The target was a phasin domain-containing protein from Rhodospirillales, and the sequence used may represent only one of its domains. Its binding site was a largely helical surface on which hydrophobic side chains lay among acidic and other polar groups.

Target sequence: MSDTEVLTPLEEAAFPFLQHAVLLDQARGALAILDKALIQNADLWLRLSEHAALNGAEITGEVMDFINRTATFTAKVAKSLQGEVDNDLIDKLIALNFNMSEAILKGGSPVSG

Starting nanobody (VHH) sequence: EVQLVESGGGVVQPGGSLRLSCAASGFSSRFTIMYWYRQAAGIERELIASIIGDVFPDYVDSVKGRFTISRDNSENTMYLQMNSLRAEDTGLYYCAARTYSLRGPATEYWGQGTLVTVSS

Computed backbone of the complex, before any changes:
Amino acid sequence: MSDTEVLTPLEEAAFPFLQHAVLLDQARGALAILDKALIQNADLWLRLSEHAALNGAEITGEVMDFINRTATFTAKVAKSLQGEVDNDLIDKLIALNFNMSEAILKGGSPVSG
Amino acid sequence: EVQLVESGGGVVQPGGSLRLSCAASGFSSRFTIMYWYRQAAGIERELIASIIGDVFPDYVDSVKGRFTISRDNSENTMYLQMNSLRAEDTGLYYCAARTYSLRGPATEYWGQGTLVTVSS
């Protein structure tokens, strides 16, 4: 089927976060896969944090703070899960990825929390 | 409250097709992943397909190309179209949903299951 439209720039920016939400959800049952998924998701958030820092004139302080705190959080979770699974932390990561995708598609700020 | 009710299971010959339905009530797709699982006798329940809203279908290798997950948001119903069925597809098929929140734990919902038998 080739009648699907090409992704818009906003969809291209948002879809990695949805893809990572699915990846994390599916990986919770397999520790080796989960470790890789956590590292990849931390890299996604780190790259977002770096991009936001370079383009800060377009980003409010609240959004920048959310992105930075989330990048720090994802990095810590990826490090701390070496050898242990915590479903509450995985659920939080999934929710954060959903929130970022929603914010990008709406052109608005992520929900604080 | 969310309720998930499967239907469409039955007996079918190898190579045949079935379409399973999962009717959701009280359901919202916001921050939600929906799933089909199956459980054959003597085997742990296994994830076979997932979807976010009506996008991002994903499948385990054993069903890729044969099964299609989809969702009709206007009817609040998820489907699993199963083609080219094989004996090893026999089992109890469950729909499930997991709703995520920034402010609390995720909530998980399960249907009761619908039986699929691929045999003569």

Nothing was measured in the laboratory: all structures and effects on binding were computed. Residues are numbered sequentially along each chain, not by an antibody scheme, and every mutation was in the binder.

In the starting model, the binder's CDR1 paired Arg30 with target Glu102 and hydrogen-bonded Tyr35 to target Asp25. CDR2 covered a patch formed by target Phe15, Leu18, Gln19 and Val22. CDR3 laid Tyr100 and Leu102 along the target helix running from Asp91 to Asn99, and all three loops met at target Phe98. Each round began from the best design so far and was judged against it.

The first round combined Tyr35→His in CDR1 with Phe56→Ser in CDR2 and was predicted to destabilize the complex. Tyr35 had bonded to target Asp25, while Phe56 had rested against target Phe15, Leu18 and Gln19. The variant could not be placed reliably, so its contacts were unknown. Histidine has a shorter reach than tyrosine and serine offers little nonpolar surface, so either change could have contributed. The starting design was retained.

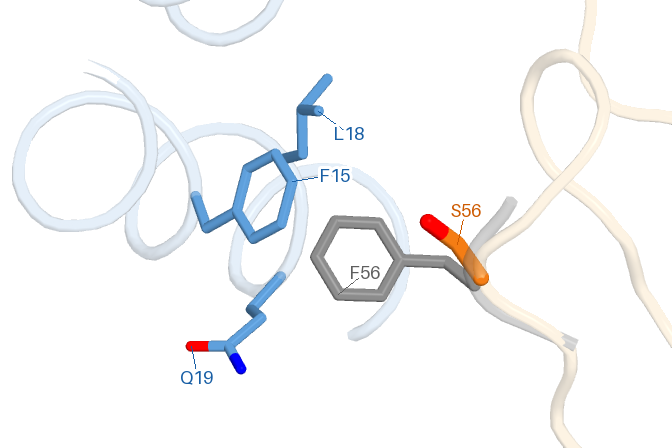
Phe56→Ser near target Phe15, Leu18 and Gln19, overlaid on the earlier pose, with the old side chain gray, the new one orange and target residues blue. These views use one predicted model apiece and draw its polar contacts as dashes; the text goes by what most predictions agree on, which may be fewer bonds.

Asp54→Gly in CDR2, with Leu102→Val and Ala106→Pro in CDR3, was expected to reduce affinity greatly in round two and was discarded. Asp54 had made no lasting contact, Ala106 had touched target Asp91, and Leu102 had covered target Ala95, Leu96 and Asn99. No dependable binding geometry emerged. The shorter valine may have failed to span that stretch of helix, although its effect was not isolated.

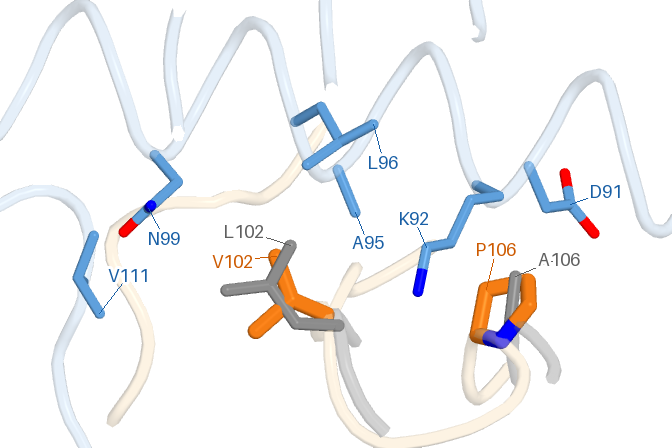
Leu102→Val and Ala106→Pro beside target Asp91, Ala95, Leu96 and Asn99.

Round three introduced Phe56→Met and Tyr100→Arg, a pair predicted to be very harmful. Tyr100 had hydrogen-bonded to target Asp25 and Arg28 while its ring lay against Asp91, Ile94, Ala95 and Phe98. Arginine would replace that ring with a flexible cation near target Arg28, and methionine would remove an aromatic face from CDR2. These explanations remained tentative because the variant's position was uncertain, and it was dropped.

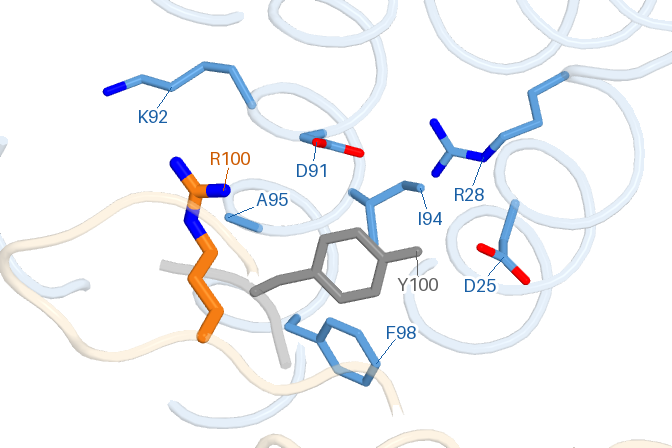
Tyr100→Arg, overlaid on the earlier pose, among target Asp25, Arg28, Asp91, Ile94 and Phe98.

In round four, Phe31→Asn, Asp58→Tyr and Ala106→Pro, one in each CDR, were predicted to stabilize the complex. Phe31 had lain against target Phe98 and Asn99; Asn31 kept the Phe98 contact and added a hydrogen bond to target Glu102, a natural partner for an amide. Tyr58 leaned on target Gln26, to which the aspartate had hydrogen-bonded, and Pro106 touched target Asp91 as alanine had. Binder Tyr100 also exchanged its bond to target Asp25 for one to Asp91. No single mutation could be credited, and all three were carried forward.

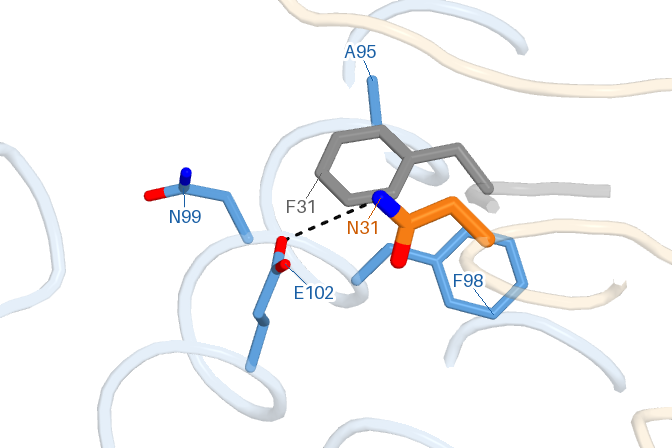
Phe31→Asn with target Ala95, Phe98, Asn99 and Glu102.

The fifth round tested Tyr35→Leu with Pro106→Phe, which was predicted to destabilize the complex severely. Leucine could not reproduce the hydrogen bond from Tyr35 to target Asp25, and phenylalanine would put a bulky nonpolar ring where proline had met target Asp91. Either might suit these acidic residues poorly, but the model gave no trustworthy arrangement to inspect. Neither was kept.

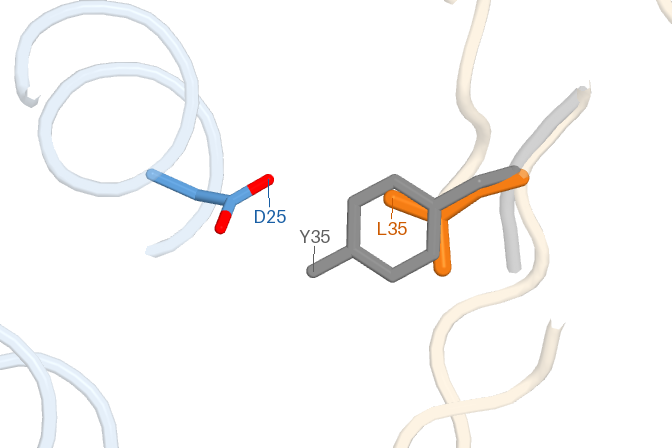
Tyr35→Leu opposite target Asp25, overlaid on the earlier pose.

Round six paired Ile52→Val in CDR2 with Gly104→Ser in CDR3 and was expected to enhance affinity. Ile52 had contacted target Val22 and Phe98, and the smaller valine touched Leu18 as well, although that contact came and went between models. Position 104 had no consistent partner before or after. Valine may have fitted the hydrophobic patch more easily, or serine may have restrained its loop. Both entered the best design so far.

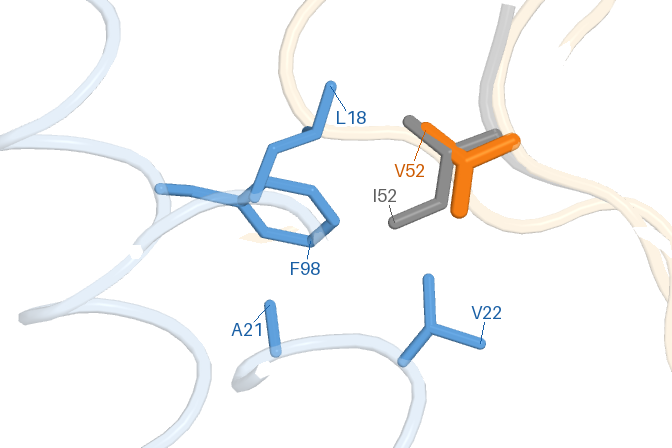
Ile52→Val among target Leu18, Ala21, Val22 and Phe98.

Asn31→Phe, Tyr35→Trp and Tyr100→Phe, tried in round seven, were predicted to be highly harmful. The outgoing side chains had all made hydrogen bonds with the target: Asn31 with Glu102, Tyr35 with Asp25, and Tyr100 with Arg28 and Asp91. The replacements supplied aromatic surface but removed or moved the polar groups, and no credible docking resulted. This suggested that bulk alone was insufficient, and the set was rejected.

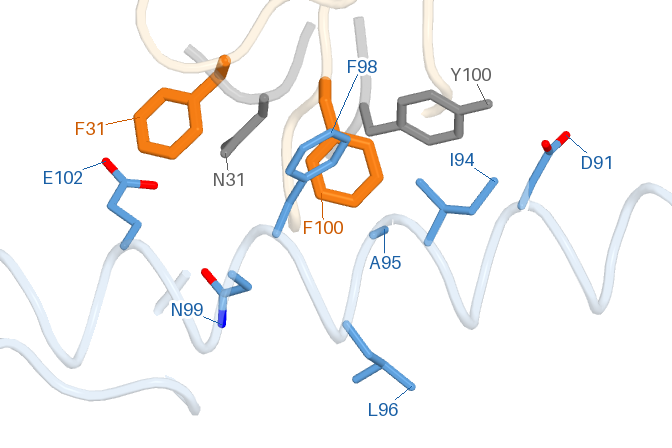
Tyr100→Phe and Asn31→Phe, overlaid on the earlier pose, near target Asp91, Ile94, Phe98 and Glu102.

The single CDR2 mutation Asp54→Arg was predicted to be helpful in round eight. Neither residue held a steady contact with the target, so direct interactions did not explain the gain. Because the target was acidic overall, reversing the charge may have improved longer-range attraction. Arg54 was retained.

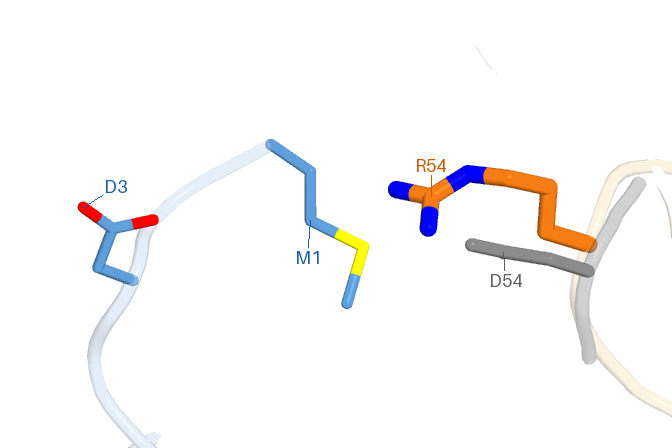
Asp54→Arg shown with target Met1 and Asp3.

Round nine made two CDR3 mutations, Arg98→Tyr and Leu102→Ser, and was expected to reduce affinity sharply. Arg98 had formed a salt bridge with target Asp91, despite lying near the like charge of target Arg28, and Leu102 had covered target Ala95, Leu96 and Asn99. The variant had no well-defined binding mode, plausibly because it gave up a charge pair and nonpolar surface together. It was set aside.

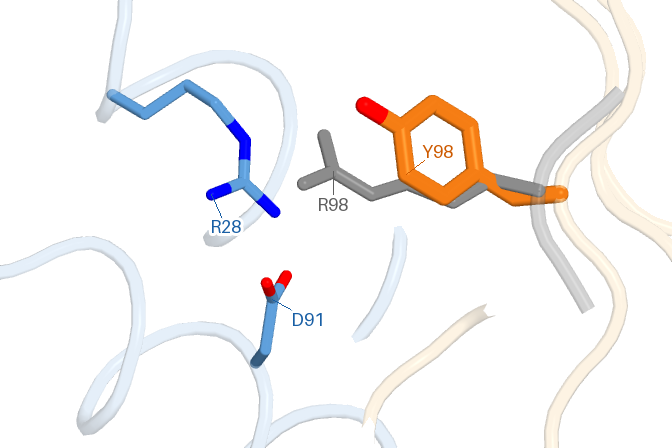
Arg98→Tyr near target Arg28 and Asp91, overlaid on the earlier pose.

In round ten, Ile33→Arg in CDR1 and Ser101→Asn and Leu102→Gly in CDR3 were predicted to destabilize the complex strongly. Ile33 had sat against target Asp25 and Phe98, whereas Ser101 had only grazed target Ala95. Arginine might have paired with Asp25 but may have been too long for the space, and glycine removed the leucine side chain that had lain along the helix. With no reliable placement, the causes could not be separated. The best design so far stood.

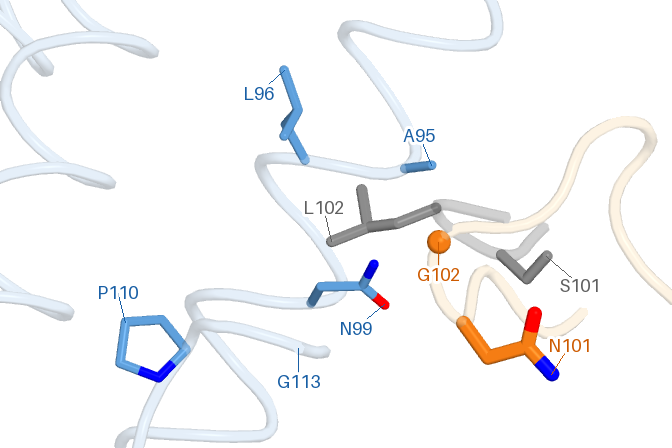
Leu102→Gly and Ser101→Asn with target Ala95, Leu96, Asn99 and Pro110.

The CDR2 pair Ser50→Tyr and Tyr58→Leu was predicted to be very harmful in round eleven. Ser50 by then only brushed target Asp25, and its larger replacement pressed against target Val22 and Gln26. Leu58 lost the contact that Tyr58 had made with Gln26 and scarcely reached Val22, while binder Tyr100 lost its hydrogen bond to target Asp91. Moving the ring from position 58 to 50 may therefore have disturbed the wider fit. The pair was not adopted.

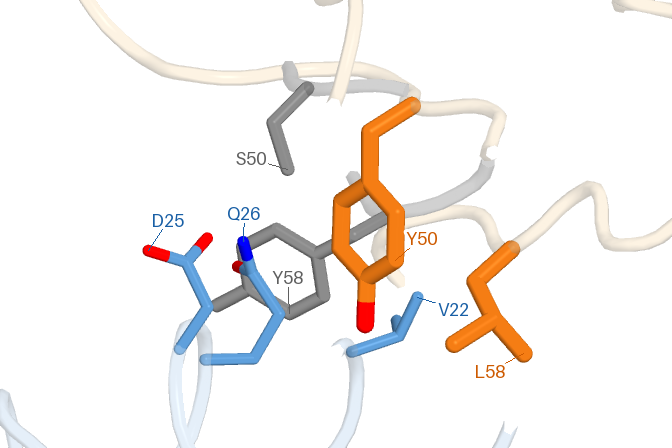
Ser50→Tyr and Tyr58→Leu facing target Val22, Asp25 and Gln26.

Gly53→Met, also in CDR2, was predicted to be harmless in round twelve, but of no clear benefit. Glycine had had no regular partner, and methionine made only glancing contact with target Leu18, probably burying too little surface to matter. Gly53 stayed.

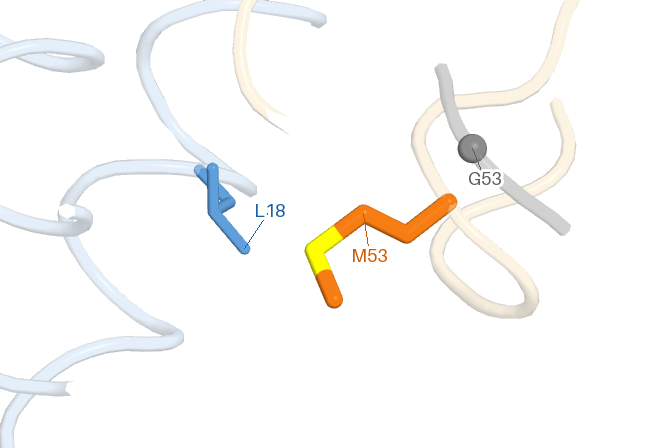
Gly53→Met beside target Leu18.

Round thirteen combined Arg54→Phe with Phe56→Met and was expected to leave affinity essentially unchanged. Phe56 had covered target Phe15, Leu18, Gln19 and Val22, whereas Met56 made no persistent contact. However, Phe54, unlike the arginine, settled against target Leu7, Glu11, Phe15 and Leu18, and binder Val55 gained contact with target Leu18 and Gln19. The loop appeared to compensate by covering much the same patch with other residues. Neither mutation was carried forward.

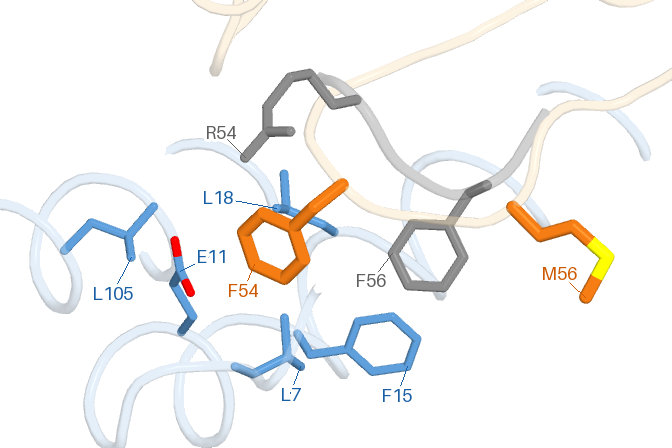
Arg54→Phe and Phe56→Met, with the old binder overlaid on the new pose, near target Leu7, Glu11, Phe15 and Leu18.

In round fourteen, Val55→Arg alone was predicted to stabilize the complex. This CDR2 valine had lacked a steady partner in the best design so far, but arginine reached target Phe15, whose ring could accommodate either its aliphatic stem or its guanidinium group. Binder Val52 regained contact with target Leu18, while Phe56 lost its contact with target Val22. The new packing, the added positive charge near an acidic target, or both may have accounted for the gain. Arg55 was kept.

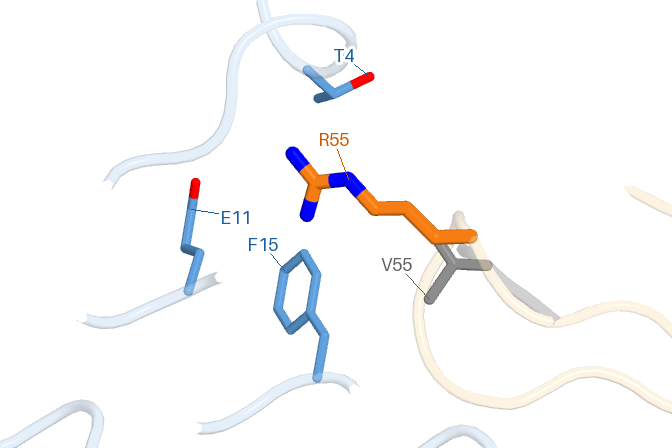
Val55→Arg with target Thr4, Glu11 and Phe15.

Ile33→Ala, Arg98→Tyr and Ser101→Asn followed in round fifteen and were expected to reduce affinity substantially. Arg98, still near target Arg28, now formed its salt bridge with target Asp25, which tyrosine could not maintain. Alanine would fill less of the space Ile33 had occupied against target Asp25 and Phe98, while Ser101 had little contact to lose. The binding geometry was unresolved, leaving these causes as inferences, and the variant was discarded.

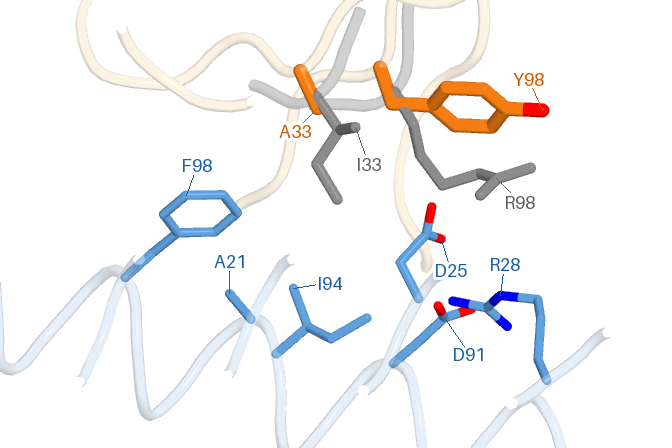
Arg98→Tyr and Ile33→Ala, overlaid on the earlier pose, among target Asp25, Arg28, Asp91 and Phe98.

Round sixteen introduced Arg55→Gln, Tyr58→Asn and Tyr100→Ile, together predicted to destabilize the complex greatly. Gln55 only skimmed target Leu7 and Phe15, in place of arginine's firmer contact with Phe15. Asn58 preserved the tyrosine's contact with target Val22 and exchanged packing against Gln26 for a hydrogen bond. Ile100 still touched target Asp91, Ile94, Ala95 and Phe98 but lacked the bonds to Arg28 and Asp91. This was consistent with a role for the Tyr100 hydroxyl, though the other mutations could also have contributed. None was retained.

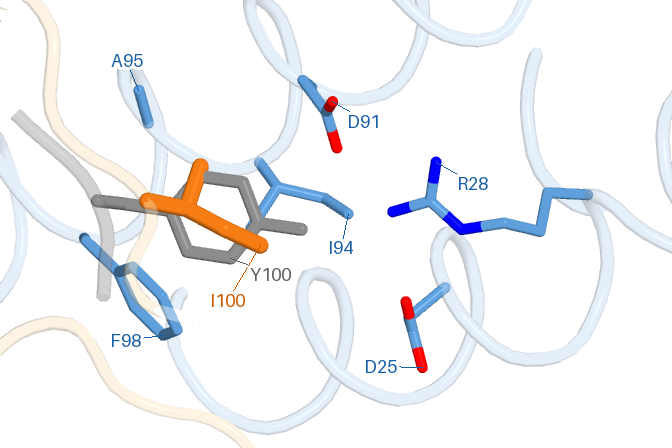
Tyr100→Ile among target Arg28, Asp91, Ile94, Ala95 and Phe98.

In round seventeen, Arg55→Asp, Tyr100→Ser and Pro106→Ala were predicted to be severely harmful. Aspartate put a short, negative side chain where arginine had met target Phe15, and alanine replaced the proline beside target Asp91. Serine kept a hydroxyl at position 100, but probably could neither reach the tyrosine's hydrogen-bond partners nor cover target Ile94, Ala95 and Phe98. The variant could not be positioned with confidence and was rejected.

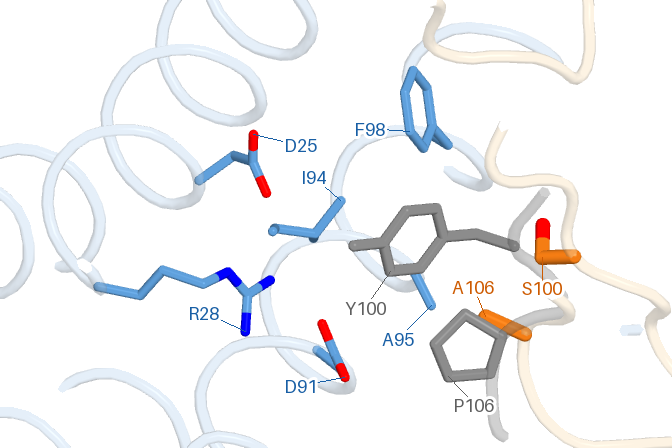
Tyr100→Ser and Pro106→Ala, overlaid on the earlier pose, near target Arg28, Asp91, Ile94 and Phe98.

The best design overall was that of round fourteen, which carried Phe31→Asn, Ile52→Val, Asp54→Arg, Val55→Arg, Asp58→Tyr, Gly104→Ser and Ala106→Pro. Its interface was modelled with confidence, and it was predicted to bind far better than the starting nanobody.

Its sequence was: EVQLVESGGGVVQPGGSLRLSCAASGFSSRNTIMYWYRQAAGIERELIASIVGRRFPYYVDSVKGRFTISRDNSENTMYLQMNSLRAEDTGLYYCAARTYSLRSPPTEYWGQGTLVTVSS

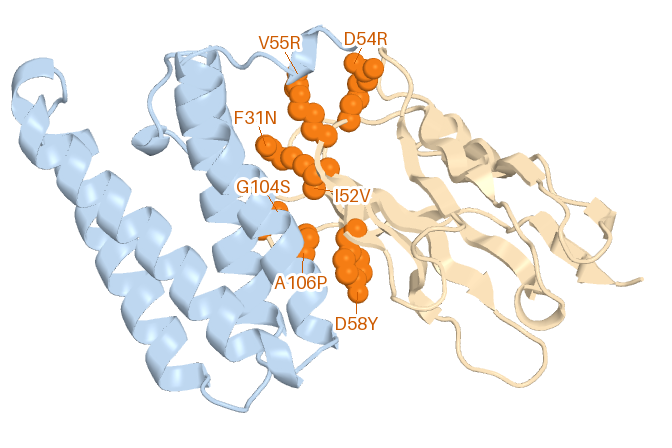
The final complex, with the target pale blue, the binder pale orange and the side chains that differ from the start as orange spheres.

Taken together, the predictions favored a binder that combined hydrophobic coverage with well-placed polar groups. At the centre, they favored tyrosine at position 100, with its ring against target Ile94, Ala95 and Phe98 and hydrogen bonds to Arg28 and Asp91. Around it, binder Tyr35 and Arg98 engaged target Asp25, binder Arg30 and Asn31 engaged target Glu102, and the aliphatic Ile33 and Leu102 and compact Pro106 lay against the helices. Every variant that replaced Ile33, Tyr35, Arg98, Tyr100 or Leu102 fared worse, although always in combination with other mutations.

In CDR2, the models favored a small hydrophobic residue at 52, tyrosine at 58 against target Val22 and Gln26, and arginines at 54 and 55, the only gains traced to single mutations. They also favored an aromatic ring over target Phe15 and Leu18, supplied by Phe56 or, about equally well in one variant, by Phe54. They argued against removing the central hydrogen-bonding groups, shortening the side chains at 33 and 102, shifting aromatic bulk from 58 to 50, and placing acidic residues at 54 or 55.